The target is the divalent-cation tolerance protein CutA from Blastopirellula.

Target sequence: MEAIIIYTTAASMEEAEHIADALVSGRLAACVQIMPGVRSVYNWRGKISQSEEVLCVIKTEAKRFKEIAQTVEQIHSYDVPELVAVPIVHGSINYLSWLNDQVGTES

Starting nanobody, numbered sequentially along the chain: QVQLQESGGGLVQPGSSLRLSCAASGFTFDRHSMAWVRQAPGKGPEWVSSISRGGYWTWYATSVKGRFSISRDNPSKTLYLQMNSLRPEDSAVYYCARDDRFRGQSSEEYRGQGTQVTVSS

Predicted complex (target, then binder):
């Protein structure tokens, strides 16, 4: 098991909730935390731009990343959504066991 | 090369329906949001509707909300606009456009030759 956190940002709470529902109900993610009030600063077409966004913090396993990316890209309002992952280097044993049970498949 | 070819326009009476189609080629269709833009004679272009790359999100100008419905079929690389309850003020050349949506930004990058819709009493 390689537990990871995936970050993606959404244009609205409604979008973030749809993403979370799709990932959790599809057993692709164990948990999605939704954090509104994110201000993003970035360069777009040569100009420093800003957006108000909603952050999704997705708890899952590395083997699920491709399926999550496909799902998110299908339903995301952006053409190029942020989808980046970091490894969970430490976690409590009981939490990591629960995470694996949510997204693990029989095999 | 990006190519967009609109069709389905025509002359109709008020209250009628039309379905516009846009055939896309020269790019990966399912990786881009798409839009419909219209332009009446002597006026600037007016955004009508947009749809996200997977079709999950749709947006409409206030003037057409409730009457028009945008959709797409990604396997056939085709964008649609169903226009119901047409009014004389809907008369325009309708253009299919490839959109560029990035984080809270949006810009139309390309458009086709357009199809004429004329609604006359």
């Amino acid at each position: 098991m390689e537990a990871i956190i995936i970050y993606t940002t959404a244009a609205s709470m409604e979008e973030a909730e749809h993403i979370a529902d799709a990932l959790v109900s599809g057993r692709l993610a164990a948990c999605v935390q939704i954090m509104p009030g994110v201000r993003s600063v970035y360069n777009w077409r040569g100009k420093i731009s800003q957006s108000e966004e909603v952050l999704c913090v997705i708890k899952t396993e590395a083997k699920r990343f491709k399926e999550i990316a496909q799902t998110v890209e299908q339903i995301h309002s952006y053409d190029v959504p942020e989808l980046v992952a970091v490894p969970i280097v430490h976690g409590s044993i009981n939490y990591l066991s629960w995470l694996n049970d949510q997204v693990g498949t029989e095999s | 090369q990006v190519q967009l070819q609109e069709s389905g326009g025509g002359l109709v009476q008020p209250g009628s329906s039309l379905r516009l189609s846009c055939a896309a080629s020269g790019f990966t269709f399912d990786r881009h949001s798409m839009a419909w833009v219209r332009q009446a004679p002597g006026k600037g272009p007016e955004w009508v509707s947009s749809i996200s790359r997977g079709g999950y999100w749709t947006w409409y100008a206030t003037s057409v909300k409730g009457r028009f419905s945008i959709s797409r079929d990604n396997p056939s690389k085709t964008l649609y606009l169903q226009m119901n309850s047409l009014r004389p003020e809907d008369s325009a050349v309708y253009y299919c456009a490839r959109d560029d949506r990035f984080r809270g930004q949006s810009s139309e990058e390309y458009r086709g030759q357009g199809t004429q819709v004329t609604v006359s009493s």

All structures and binding effects here are computed, not measured in a lab.

The first trial is R103I, in the binder's CDR3 loop. R103 forms salt bridges with target E53 and E82, hydrogen-bonds to S40 and lies against Y42 and Y78. When introduced into this binder, R103I is predicted to impair binding severely. The variant has no reliable placement on the target, plausibly because isoleucine offers two acidic partners neither charge nor hydrogen bonds. The starting design remains the template, the best design so far and the base for new swaps.

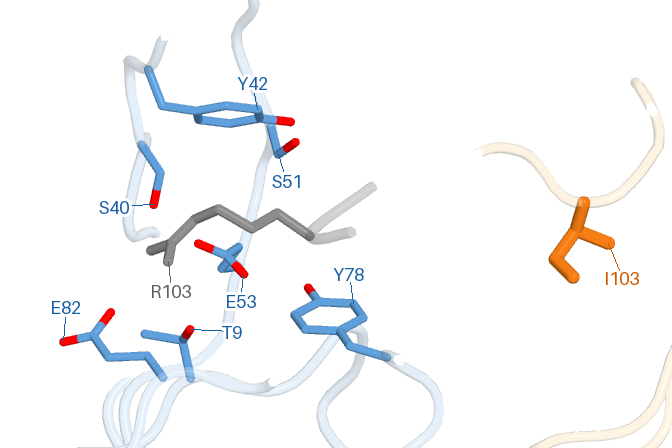
R103I laid onto the earlier pose, with the old side chain gray, the new one orange and target residues, including S40, E53 and E82, blue. The close-ups each come from a single predicted structure, whose polar contacts are dashed; some don't hold up in repeat predictions, and the text doesn't count them.

R103H+Q105H changes the same arginine along with Q105, which hydrogen-bonds to target Y42 and rests against Y42 and W44. Due to these swaps, the modelled interaction is badly undermined. The new contacts are uncertain. Histidine is shorter than arginine and mostly neutral, so it probably cannot replace the salt bridges, though either swap could contribute.

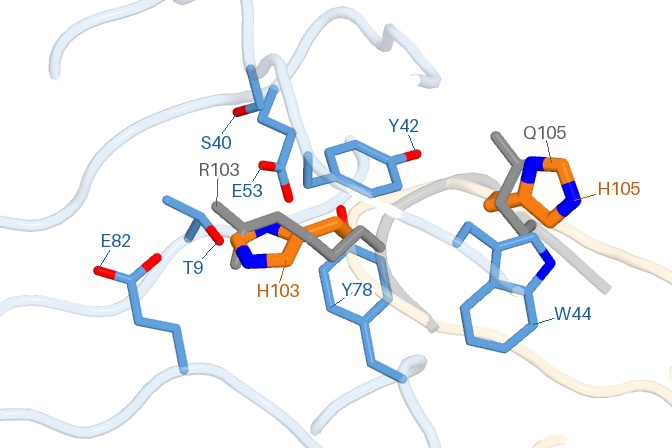
R103H+Q105H, with target Y42, W44, E53 and E82.

Y56N, in CDR2, replaces a tyrosine that leans on target H18 and I75 and hydrogen-bonds to H18. According to the prediction, this variant binds worse than the template. Asparagine keeps only the I75 contact, suggesting that it is too short to reach H18.

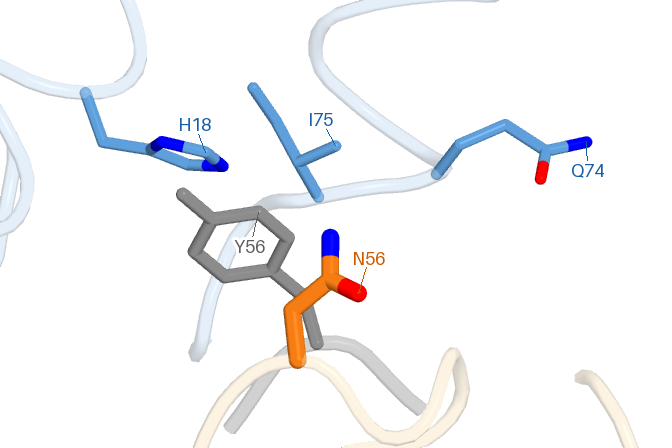
Y56N, with target H18, Q74 and I75.

S33N+Y56T pairs another swap of that tyrosine with one in CDR1, where S33 hydrogen-bonds to target D79 through both backbone and side chain. As a variant of the template, it is expected to be a weaker binder. Its position on the target is too uncertain to show contacts, so neither swap can be singled out.

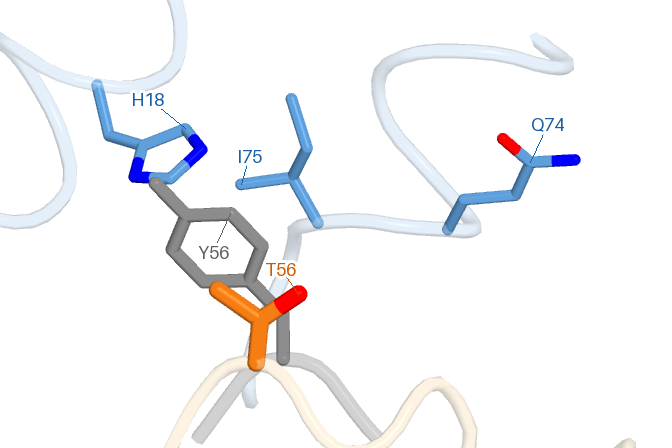
Y56T, with target H18, Q74 and I75.

Q105S shortens the glutamine lying across target Y42 and W44. Judged against the template, it confers diminished predicted binding. Serine still hydrogen-bonds to Y42 and touches W44, but the packing against Y42 goes, as does the contact between binder S107 and target W44. The longer side chain seems to matter for covering these aromatic rings.

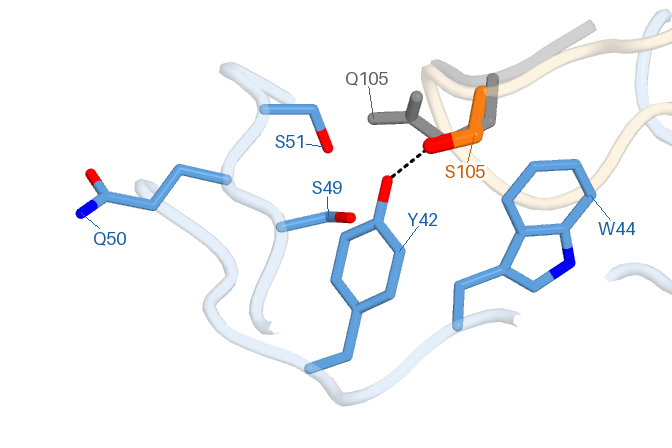
Q105S, with target Y42, W44 and S51.

W57H replaces a CDR2 tryptophan that sits against target E14, E15 and S77 and hydrogen-bonds to the I75 backbone. Introduced into this binder, it has essentially no computed effect on binding and is not carried forward. Histidine loses E14, keeps the other contacts and adds a hydrogen bond to E15. A smaller ring with a hydrogen-bond donor apparently does much the same job.

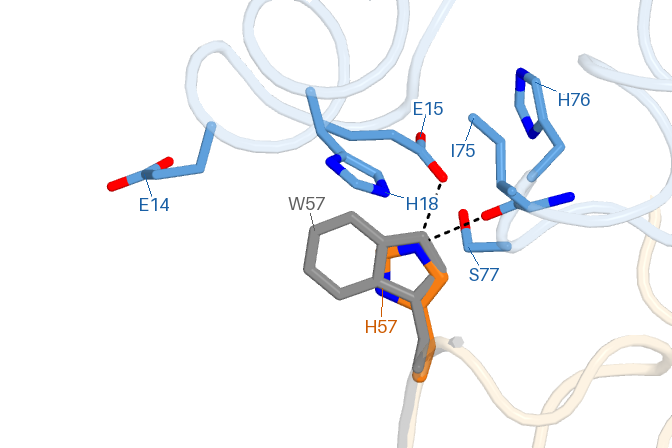
W57H, with target E14, E15, I75 and S77.

D100W removes a CDR3 aspartate that forms a salt bridge with target R45 but also sits near the negative charge of target D79. With this swap, the predicted interaction is reinforced, and the variant becomes the template. Tryptophan settles against target W44 and V80. That nonpolar contact and the relief of charge repulsion likely outweigh the losses, which include the salt bridges from binder D100 and E109 to target R45.

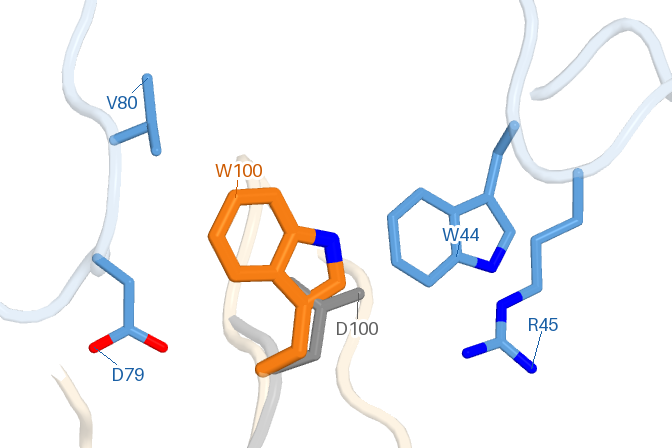
D100W, with target W44, R45, D79 and V80.

G54Y puts a side chain on a CDR2 glycine that only grazes target Q74. According to the prediction, the variant binds better than the template, so Y54 is kept. The tyrosine lies against target E73 and Q74, while binder R53 gains contact with target D79 and a hydrogen bond to the Y78 backbone. The ring seems to cover unused helix surface and may steady its neighbor.

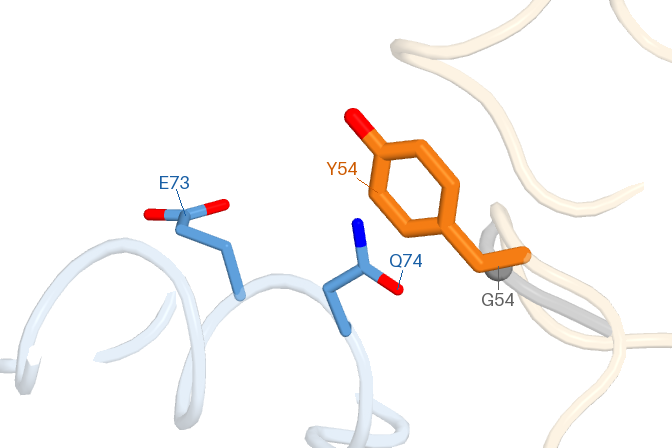
G54Y, with target E73 and Q74.

Y54D+Y56I replaces two tyrosines, the first on target E73 and Q74, the second on H18 and I75. As a variant of the template, it is a far weaker binder in the prediction. D54 makes almost no contact, and I56 retains both partners without the hydrogen bond. Binder R31 and R53 also lose salt bridges to target E73. An acid near E73 may be repelled, though the trial does not separate the swaps.

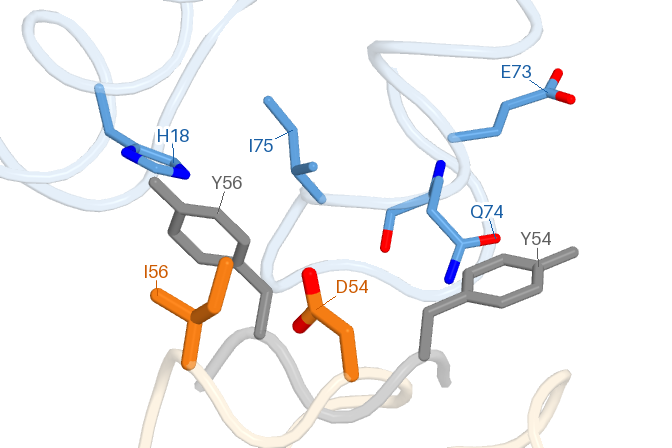
Y54D+Y56I, with target H18, E73, Q74 and I75.

D99I+W100R changes an aspartate at the fringe of target D79 and the tryptophan now touching target W44, D79 and V80. Judged against the template, the pair confers improved predicted binding, and both swaps are carried forward. The contacts do not explain why: I99 remains marginal, R100 rests only on W44, and binder R31 loses its salt bridge to target E73. Removing an acid and adding a base may suit the acidic surroundings, but neither swap can take sole credit.

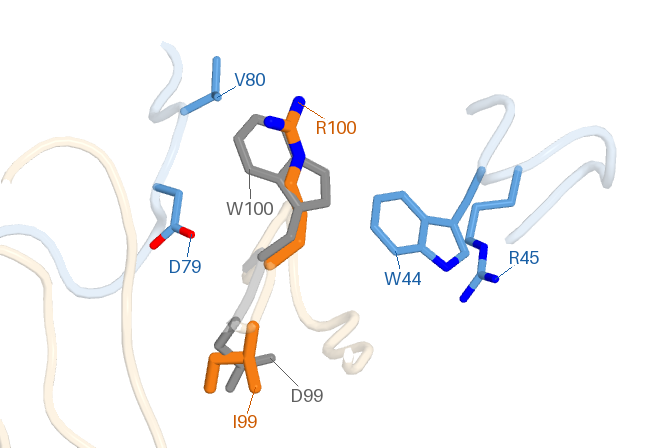
D99I+W100R, with target W44, R45, D79 and V80.

Y56Q exchanges the tyrosine on target H18 and I75 for a flexible amide. When introduced into this binder, it impairs modelled binding. Glutamine touches I75 and hydrogen-bonds to the target backbone at Q74 and H76, but both it and binder W57 lose contact with H18. As with asparagine, giving up H18 looks costly, even with new hydrogen bonds in return.

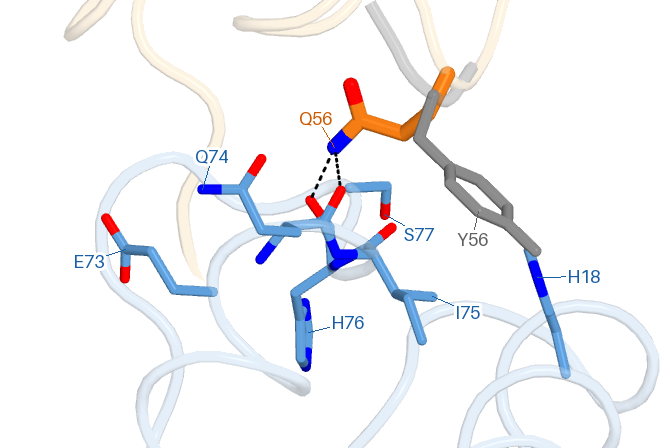
Y56Q, with target H18, Q74, I75 and H76.

H32Y+G104I enlarges two peripheral binder residues: H32 skims target D79, and G104 skims target S51 and Y78. Due to these swaps, the computed interaction is greatly undermined. Y32 finds no lasting partner, and I104 only brushes target Q74. Binder R53 loses its bonds to target E73 and D79, and binder Y56 its hydrogen bond to H18. Added bulk, or the loss of glycine's backbone freedom, may shift how the whole binder sits.

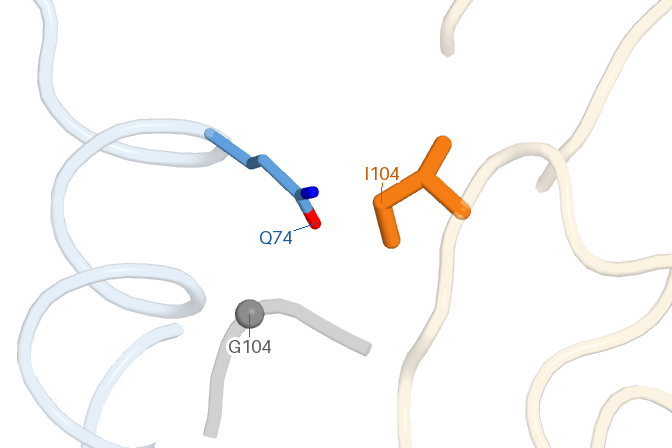
G104I near target Q74, with the old binder laid onto the new pose.

W57F+R103S alters the tryptophan bonded to the target's I75 backbone and the arginine paired with target E53 and E82. According to the prediction, this variant binds far worse than the template. Phenylalanine lies against target E15, H18, I75 and S77, but its ring cannot donate a hydrogen bond. Serine hydrogen-bonds to E53 yet forms neither salt bridge. Both losses may contribute.

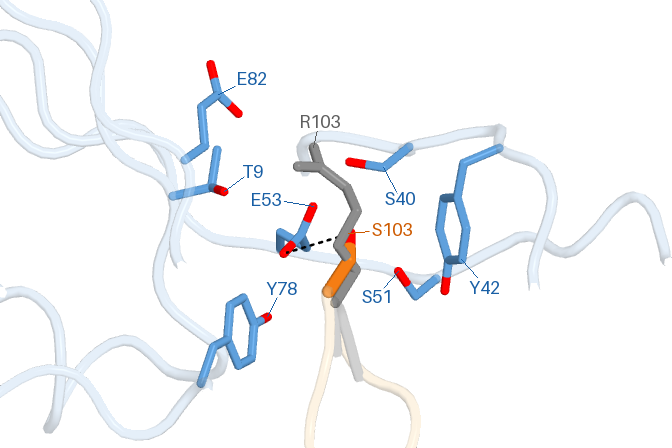
R103S, with target Y42, S51, E53 and E82.

W57Q changes that tryptophan alone, whose ring now touches target E14, E15, H18 and S77. As a variant of the template, it is predicted to be a weaker binder. Glutamine hydrogen-bonds to E15 and the I75 backbone, as histidine did, but loses the packing. Since histidine was tolerated in the earlier template, a flat ring appears to supply something hydrogen bonds alone cannot.

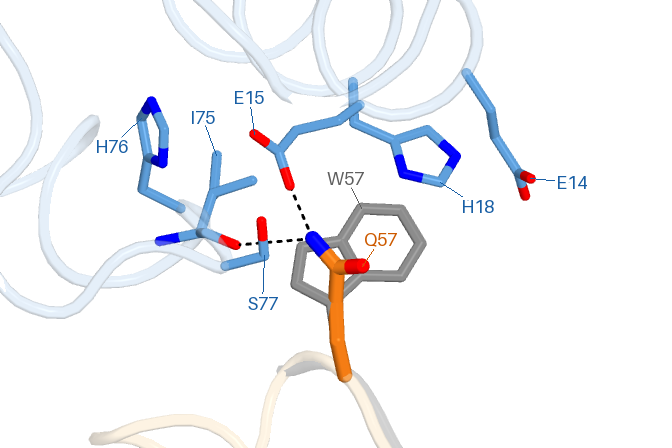
W57Q, with target E15, H18, I75 and S77.

Y54G+I99D restores two starting residues, removing the ring on target E73 and Q74 and the isoleucine near target D79. Judged against the template, it confers sharply diminished predicted binding. Neither restored residue makes much contact, and binder R53 loses its bonds to target E73 and Y78. This fits the idea that Y54 supports R53, although the returning negative charge may also hurt.

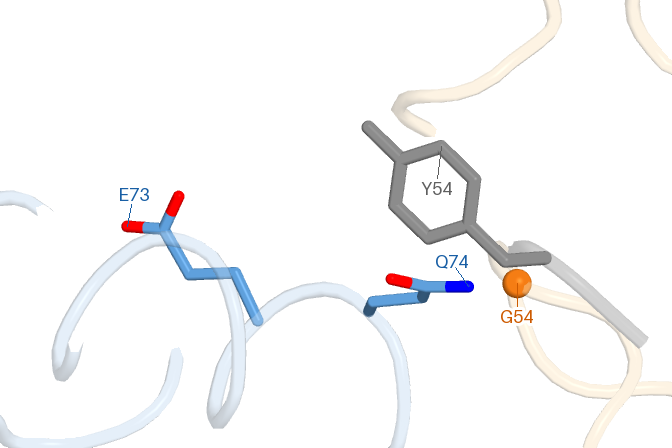
Y54G, with target E73 and Q74.

S33N+R103N replaces the serine bonded to target D79 and the arginine that reaches target S40, E53 and E82. Introduced into this binder, the pair is expected to impair binding. N33 keeps the D79 bonds and adds one to the target's S77 backbone. N103 holds target Y42 and S51 through its backbone but loses the S40 bond and both salt bridges, and binder F102 slips off Y42. The missing charge is a likely cause, though it is not isolated here.

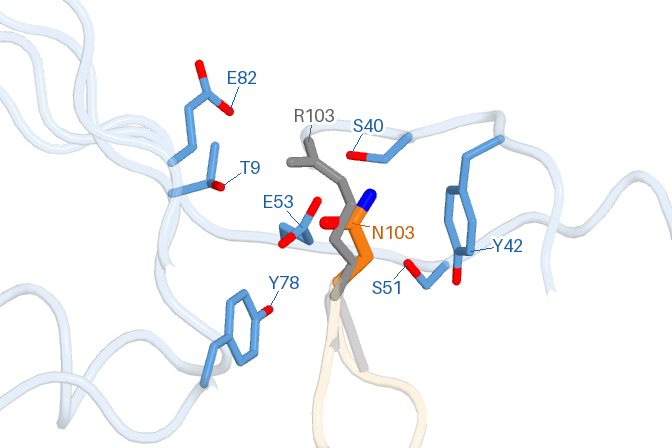
R103N, with target S40, Y42, E53 and E82.

The best design overall is G54Y+D99I+D100R relative to the start. It is predicted to bind far better than the starting nanobody, with a confidently modelled interface.

Final sequence: QVQLQESGGGLVQPGSSLRLSCAASGFTFDRHSMAWVRQAPGKGPEWVSSISRYGYWTWYATSVKGRFSISRDNPSKTLYLQMNSLRPEDSAVYYCARIRRFRGQSSEEYRGQGTQVTVSS

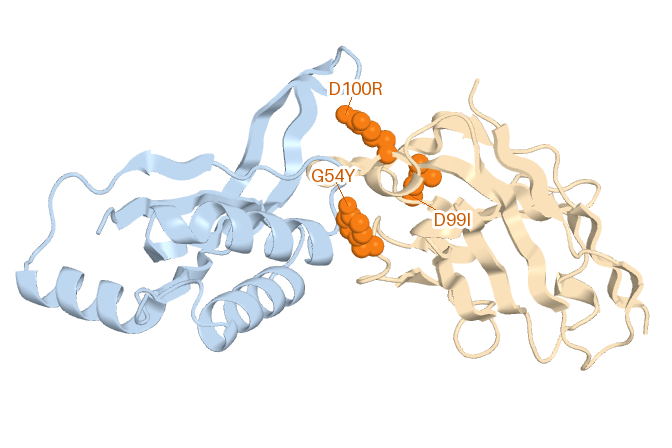
The whole final complex, with the target pale blue, the binder pale orange and the side chains of G54Y+D99I+D100R as orange spheres.

The predictions favor a binder that meets this target's acidic residues with positive charges and hydrogen-bond donors. Binder R103 pairs with target E53 and E82, binder R53 with target E73, and binder S33 and the R101 backbone hold target D79. Every variant lacking R103 fares worse. At binder positions 99 and 100, isoleucine with arginine is the best combination tried, and tryptophan at 100 also beats aspartate.

They also favor rings in CDR2: tyrosine at 54 against target E73 and Q74, tyrosine at 56 reaching target H18, and at 57 a ring that can donate a hydrogen bond, either tryptophan or histidine. In CDR3, F102 and the full length of Q105 cover target Y42 and W44. The changes to avoid, on these predictions, are placing acids near target E73 or D79, trading the CDR2 rings for small polar side chains, shortening binder residues 103 or 105, and adding bulk at binder positions 32 and 104 together.